# Substitutions in a nanobody against phosphoglycolate phosphatase

The target is a phosphoglycolate phosphatase from Pasteurellaceae, possibly a single domain of it. Its site spans helices and loops, mixing hydrophobic side chains with acidic and polar ones. Every structure and binding outcome here comes from computation, not experiment.

Target sequence: MKAIYIFDFDGTLADTLPLAFMCFRETFLKFNGELLSNLEIEQHFGGSEQAIIEKVVKGSPEQKQQAVEFFYQLYQANHSLYADCPEKIRTMLSKLKQKGKKIAVFTGKGRRSLDYSLTALGLTDYFDLTVSDDDIEHSKPAPDGLLKILDHFELTSEQAIYFGDSQADVISGQQANVETIKIEWISNPTSQVIIKE

Starting nanobody: EVQLVESGGGLVQAGGSLRLSCAASGSYSRLLAEGWYRQAPGKQRVVVASIYVNGITRYSNSVKGRFTISRDNAKNTVYLQMNSLKPEDTAVYYCWLEAGYGREYWGQGTQVTVSS

Backbone model:
Amino acid sequence: MKAIYIFDFDGTLADTLPLAFMCFRETFLKFNGELLSNLEIEQHFGGSEQAIIEKVVKGSPEQKQQAVEFFYQLYQANHSLYADCPEKIRTMLSKLKQKGKKIAVFTGKGRRSLDYSLTALGLTDYFDLTVSDDDIEHSKPAPDGLLKILDHFELTSEQAIYFGDSQADVISGQQANVETIKIEWISNPTSQVIIKE
Amino acid sequence: EVQLVESGGGLVQAGGSLRLSCAASGSYSRLLAEGWYRQAPGKQRVVVASIYVNGITRYSNSVKGRFTISRDNAKNTVYLQMNSLKPEDTAVYYCWLEAGYGREYWGQGTQVTVSS
């Protein structure tokens, strides 16, 4: 019945949050001299990785840009050690593709980290469109990314379904009038990936 | 289930040394990092030292040069060698383990008290 299936990325399609935490920890240690916990890092979340680094890293614009570059180089270099896409997710994406469904990503990640992850995990060819935080004006929980996806495919909100693991995803879906399901596919390894239709 | 058991805490005079141990048992997914946190009275729990799965070690500025984190893979145990101890190091020290799929595990804590 749905024509398009839209997914968050971190914590929804892939176990990539530990990689992001490690990269932020190393970046803030190198540029601010502070070794932060995951909880302390998470309190800064909101917007893309670049936006977070520019807000948190002390110093000149040049030092902030160096920190952004350091983050993304580290992200790419350590992807295989820290990140994973479970087989149940790959199976679900393959099944949707075989049924001729449109598949899209709406993520809070920046474009660089999203593209690095898609490449490293071999996921690039599943998606008909990917929308990063760098591609929109207003970050989650604003609906901008969902509205951009609907506009791109010339679809109505009733033809779409959105899957995410956070409250920001639920709010974004509500504001776009898109049916939204909060999932725990990554956070609960025993959870089943069940998509009707 | 995963259990982390700390040992080696105690009372020591300023300038002294202690070695904390944390033995991990149970089943968890990919090991990503291990470390030590501490919580002083009335303060937040903060990171002291980390050791990543690739062997790289990191330290907070307050302990850098004085503390050393290391790991014994055969014993599934992480250590914190604490030298040149200061009264400011007085805290409950917690062992921490990060695994894939958003899993974090914590020990019960061991008290370190540094007297002047």

Numbering is sequential along each chain, not an antibody scheme. The nanobody binder initially meets target P18 and Y82 with CDR1, the surface around M22 and E26 with CDR2, and D15, N38 and the S187 loop with CDR3. Its framework covers target L35 to S37. Each variant is made from the best design so far, called the parent, and compared with it.

## G102R

Does G102R, in CDR3, improve or worsen predicted binding?

Result: It improves it, and this variant becomes the parent. Glycine only grazes target D15, whereas arginine forms a salt bridge with target E42 and rests against S187. A long, positive side chain plausibly suits these acidic surroundings. Other contacts shift too: binder R30 trades its salt bridges to target D15 and D84 for a hydrogen bond to the L81 backbone.

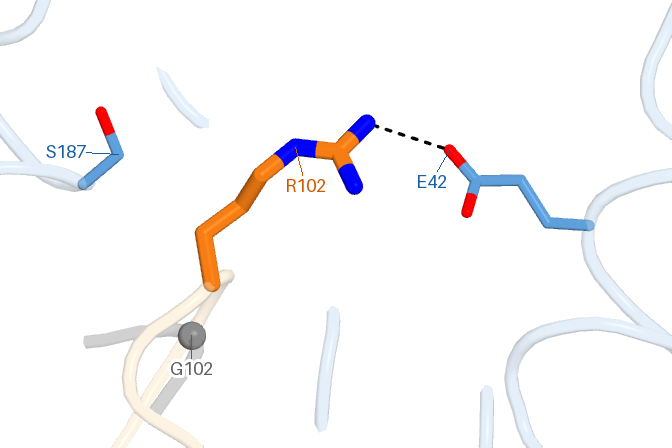
G102R near target E42 and S187, with the old side chain gray, the new one orange and target residues blue. The close-ups each come from a single predicted structure, whose polar contacts are dashed; the text follows the consensus of the predictions, so the two can differ.

## N54D

Say we engineer N54D into CDR2. Is the prediction gain, loss or no real change?

Result: Loss. Asparagine skims target N78, L81 and Y82, and aspartate skims N78 and L81, with no partner for its charge. Nearby, binder Y52 gains contact with target R25 but loses its M22 packing and its hydrogen bond to E26, which may account for the setback.

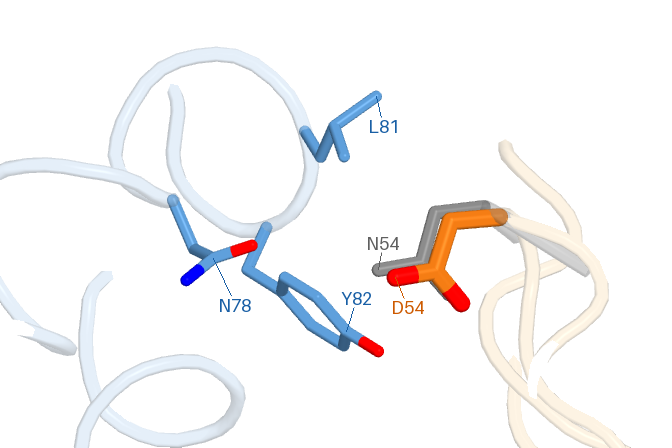
N54D beside target N78, L81 and Y82.

## V53I

Is the target expected to be bound less tightly after V53I, in CDR2?

Result: No, about equally tightly, and the parent stays. Both branched hydrophobic side chains lie against target Y82. The extra carbon seems to fit without adding anything useful.

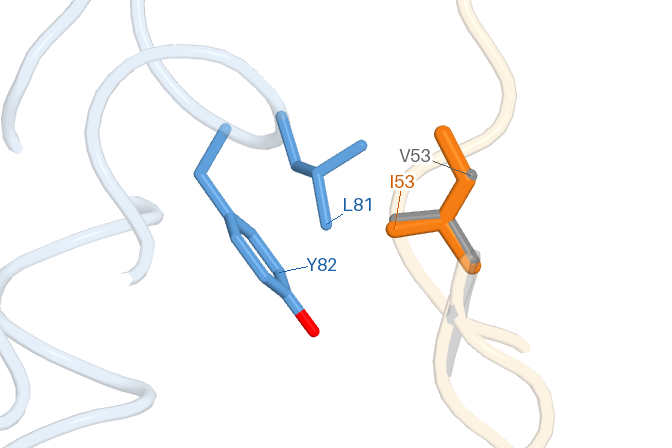
V53I beside target L81 and Y82.

## Y59W

Would Y59W, in CDR2, likely compromise the binder's modelled hold?

Result: Yes, likely so. Either ring only brushes target L35. Elsewhere, binder Y52 loses contact with target Y82, and binder Y101 with target G11 and D165, although binder R30 regains its bridge to target D15. The larger ring may disturb the fit indirectly.

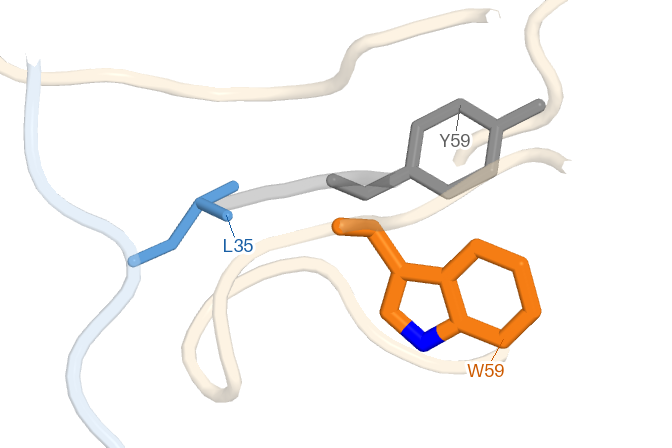
Y59W beside target L35.

## E104D

Does E104D, in CDR3, give the target a stronger predicted partner than the parent?

Result: No, an equivalent one, so it is not kept. Both acids make only glancing contact with target N38, so shortening the side chain probably sacrifices little.

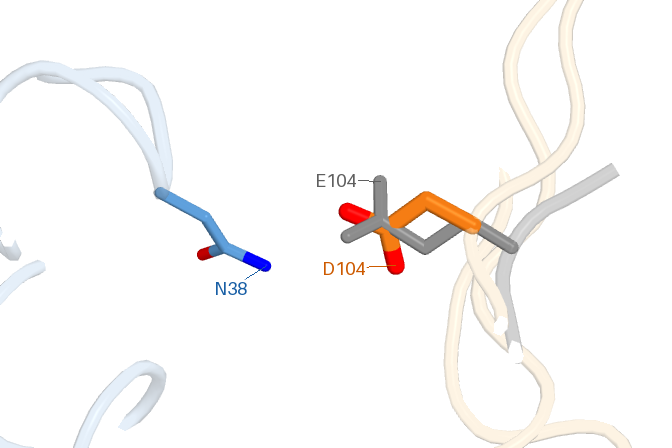
E104D beside target N38.

## E98P

Does E98P, in CDR3, help or hurt computed binding?

Result: It hurts greatly. Glutamate hydrogen-bonds to target N38, while the proline variant cannot be placed reliably on the target. Proline removes the polar side chain and constrains the backbone, and either effect could be responsible.

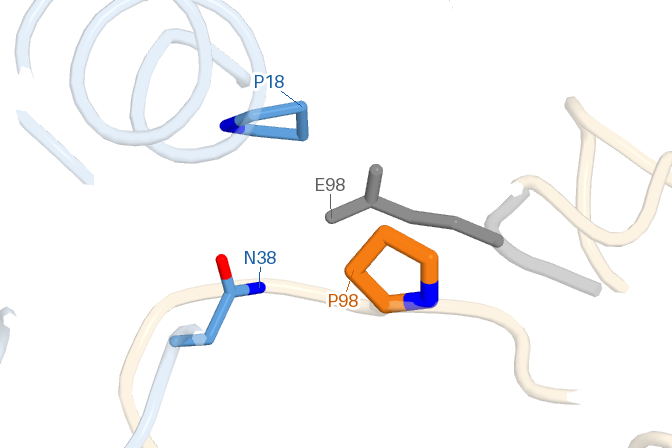
E98P with target P18 and N38.

## L32N

Suppose we put L32N into CDR1. Should we expect gain, loss or little change?

Result: A large loss. Leucine nestles against the rings of target P18 and Y82. With asparagine, no dependable binding arrangement emerges, suggesting that a polar amide is a poor match for this hydrophobic patch.

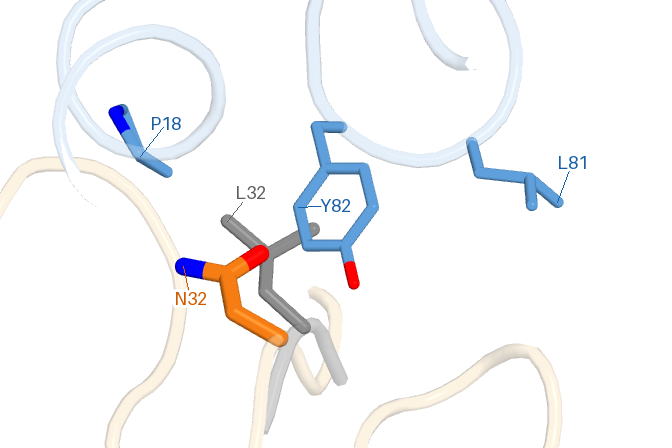
L32N with target P18, L81 and Y82.

## R30N

Is the target predicted to be held less tightly after R30N, in CDR1?

Result: Yes, far less tightly. Arginine hydrogen-bonds to the backbone of target L81 and leans on Y82. The variant's position on the target is uncertain. Asparagine can donate hydrogen bonds too, but may lack the necessary reach or charge.

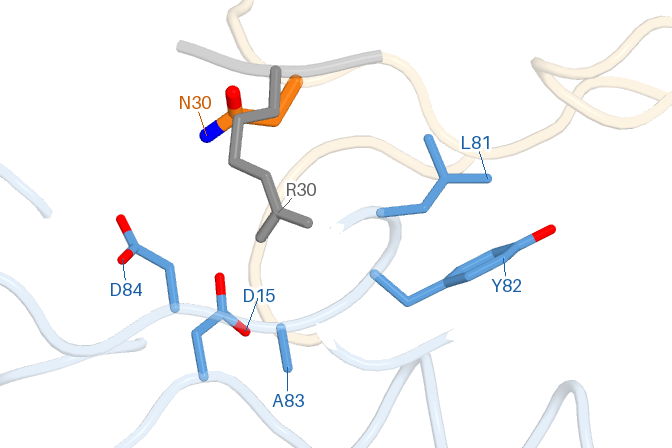
R30N with target D15 and L81 through D84.

## R103E

Would R103E, in CDR3, be expected to compromise the binder's grip?

Result: Yes, severely. Arginine forms a salt bridge with target D15 and contacts P189, whereas glutamate finds no lasting partner. Binder R102 also lets go of target S187, and binder R58 of target L35. Repulsion between the new acid and target D15 is a plausible cause.

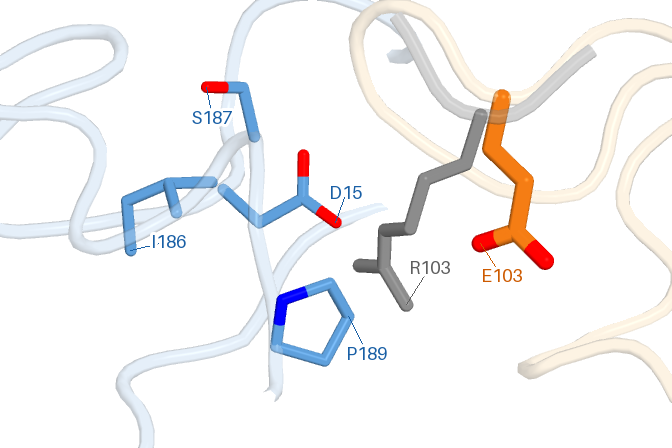
R103E with target D15, I186, S187 and P189.

## R30D

Does R30D, in CDR1, make a stronger modelled partner than the parent?

Result: No, a much weaker one. Arginine's contacts with target L81 and Y82 give way to a complex that cannot be modelled with confidence. Aspartate may be repelled by target D15 and D84, but neutral asparagine fares badly too, so losing arginine itself probably matters.

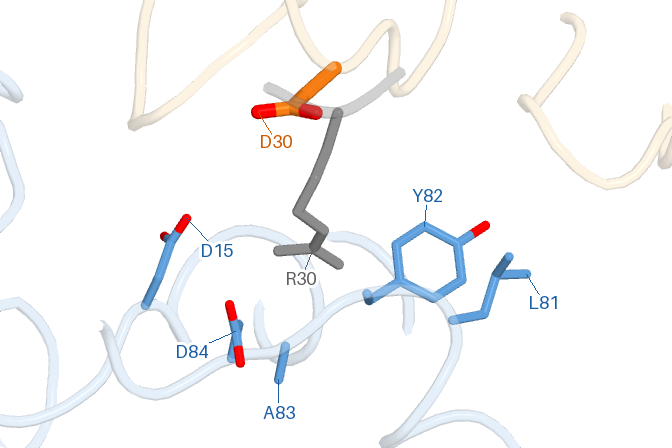
R30D with target D15 and L81 through D84.

## A33Q

Does A33Q, in CDR1, improve or worsen predicted binding?

Result: It improves it, giving a new parent. Alanine makes no consistent target contact, while the longer, polar glutamine just reaches target R25. Binder Y101 also settles against target P18. These modest changes do not clearly explain the gain.

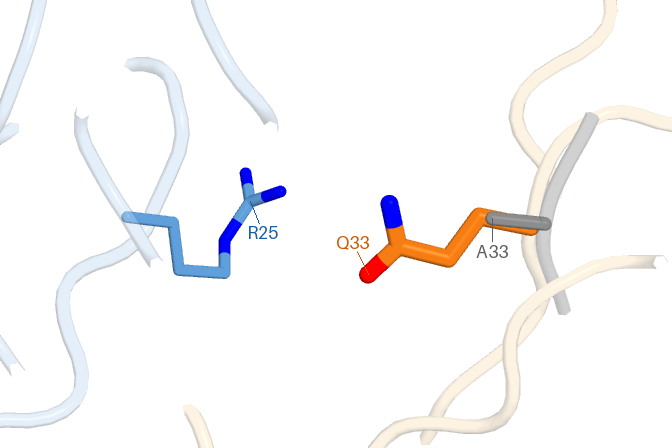
A33Q beside target R25.

## L32V/V53L

Say we combine L32V in CDR1 with V53L in CDR2. Is the prediction gain, loss or no real change?

Result: A large loss. Valine at binder position 32 still meets target P18 and Y82, as leucine does. At binder position 53, leucine keeps target Y82 but gives up the L81 contact that valine has in this parent. Hydrophobic shape may matter here, but the contacts explain little, and neither substitution can be blamed alone.

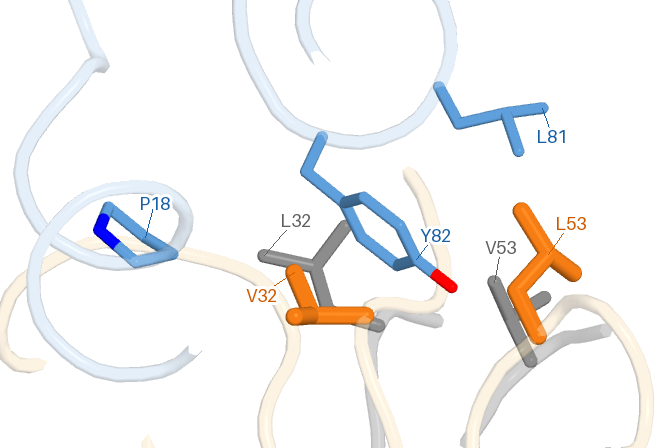
L32V/V53L with target P18, L81 and Y82.

## N54D/R103Q

Is the target expected to be bound less tightly after N54D in CDR2 together with R103Q in CDR3?

Result: No, about equally tightly, and the parent stays. Binder position 54 goes from resting on target L81 to grazing Y82. At binder position 103, glutamine keeps target P189 but loses the D15 salt bridge and the S187 contact, while binder Y101 picks up target S187. The bridge thus seems dispensable in this combination. N54D alone is unfavorable in an earlier parent, but the individual effects here cannot be separated.

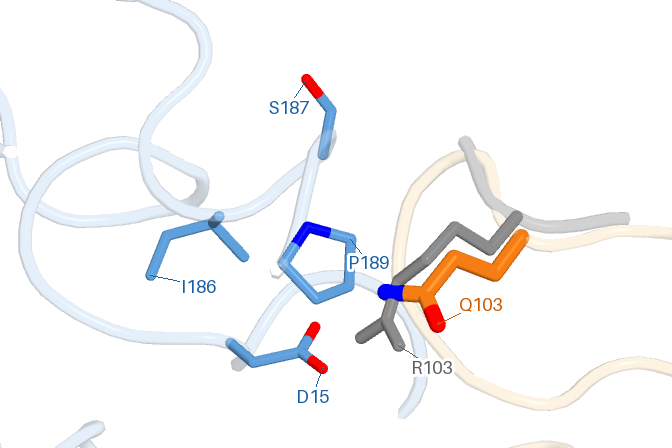
R103Q with target D15, I186, S187 and P189.

## V53I in the parent carrying Q33

Would V53I likely compromise the modelled hold of this parent?

Result: Unlikely; the hold probably stays the same, and valine is retained. Valine contacts target L81 and Y82, and isoleucine just Y82. Losing the L81 contact therefore seems insufficient to explain the L32V/V53L outcome.

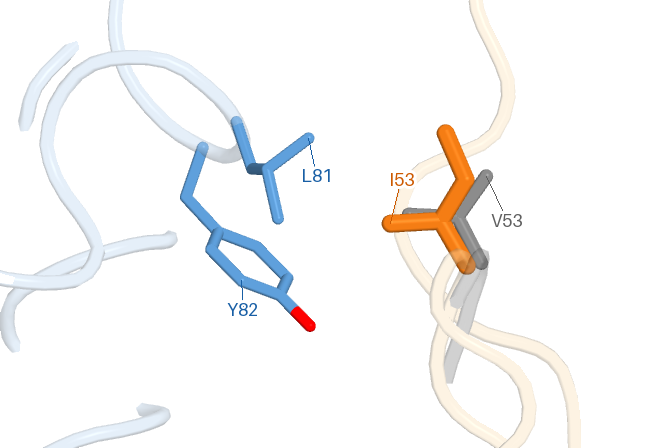
V53I with target L81 and Y82.

## Y52K

Does Y52K, in CDR2, offer the target a stronger predicted partner?

Result: No, a far weaker one. Tyrosine lies across target M22, E26 and Y82 and hydrogen-bonds to E26. The lysine variant has no trustworthy placement. Although lysine could in principle pair with target E26, it probably cannot replace the ring's broad packing surface.

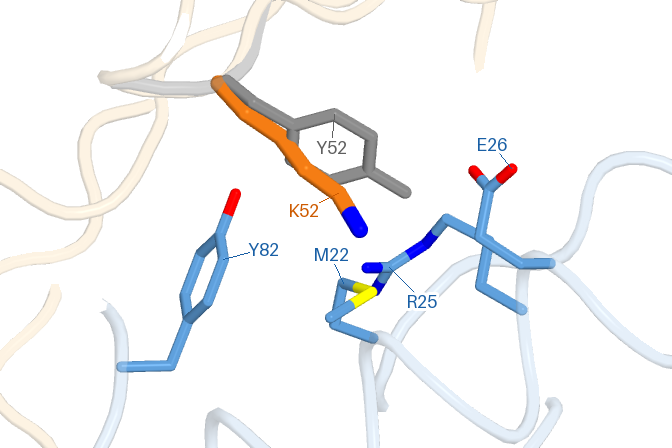
Y52K, laid onto the parent's pose, with target M22, R25, E26 and Y82.

## R103Y

Does R103Y, in CDR3, strengthen or weaken computed binding?

Result: It weakens it. Tyrosine keeps arginine's contacts with target S187 and P189 and hydrogen-bonds to the backbone of S187 and N188, but loses the D15 salt bridge. Since the variant with glutamine tolerates that loss, the ring's bulk or rigidity may contribute. New hydrogen bonds do not guarantee a better design.

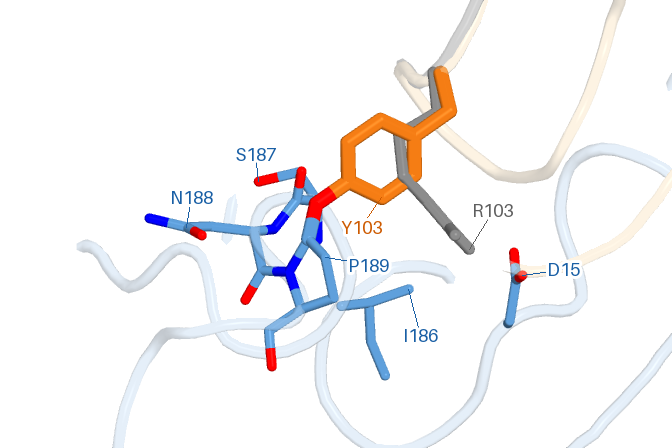
R103Y with target D15, I186, S187, N188 and P189.

## Q33D/G100A

Suppose we pair Q33D in CDR1 with G100A in CDR3. Should we expect gain, loss or little change?

Result: Gain, and both substitutions are kept. Where glutamine skims target R25, aspartate sits against target Y82 and hydrogen-bonds to it. At binder position 100, glycine brushes target D15 and P18, and alanine only D15. Binder V47 gains contact with target S37, and binder Y52 with target R25, while binder Y101 exchanges target G11, L17 and P18 for packing against D15. The new hydrogen bond may help, as may a stiffer CDR3, but neither substitution is tested alone.

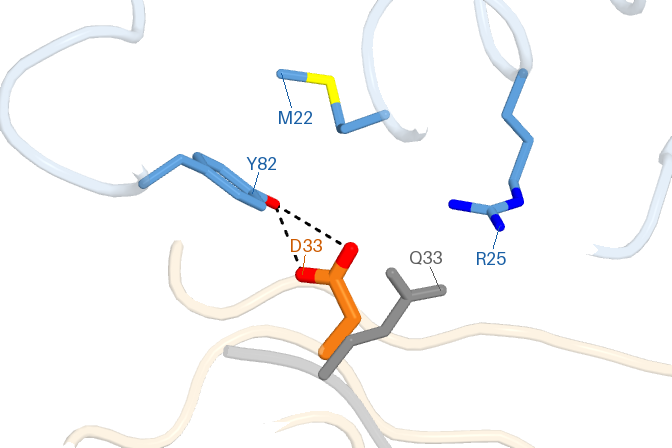
Q33D with target M22, R25 and Y82.

## The best design

The best design carries A33D/G100A/G102R relative to the start. Its predicted binding is far better, and its interface is modelled with confidence.

Final nanobody: EVQLVESGGGLVQAGGSLRLSCAASGSYSRLLDEGWYRQAPGKQRVVVASIYVNGITRYSNSVKGRFTISRDNAKNTVYLQMNSLKPEDTAVYYCWLEAAYRREYWGQGTQVTVSS

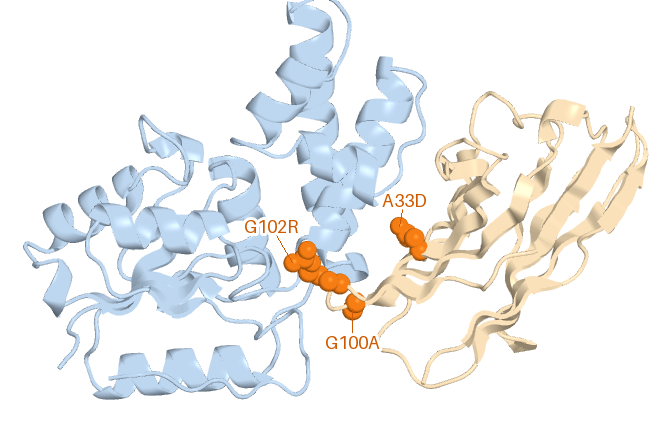
The whole final complex, with the target pale blue, the binder pale orange and side chains that differ from the start as orange spheres.

## What this target wants

The predictions favor a binder that surrounds target Y82. Binder R30 reaches the neighboring backbone, L32 covers the P18/Y82 patch, D33 supplies a polar partner, and valine or isoleucine serves at position 53. They also favor tyrosine at binder position 52, against target M22 and E26, and glutamate at 98, facing target N38.

In CDR3, the models prefer arginine to glycine at binder position 102, which finally pairs with target D165 rather than E42. Arginine also suits binder position 103, with glutamine tolerated alongside N54D, and either acid serves at 104. Binder Y37, V47, R58, N61 and Y101 contribute contacts but remain untested.

On the binder, the predictions argue against short polar residues at 30, asparagine at 32, lysine at 52, tryptophan at 59, proline at 98, glutamate or tyrosine at 103, N54D alone and the L32V/V53L pair.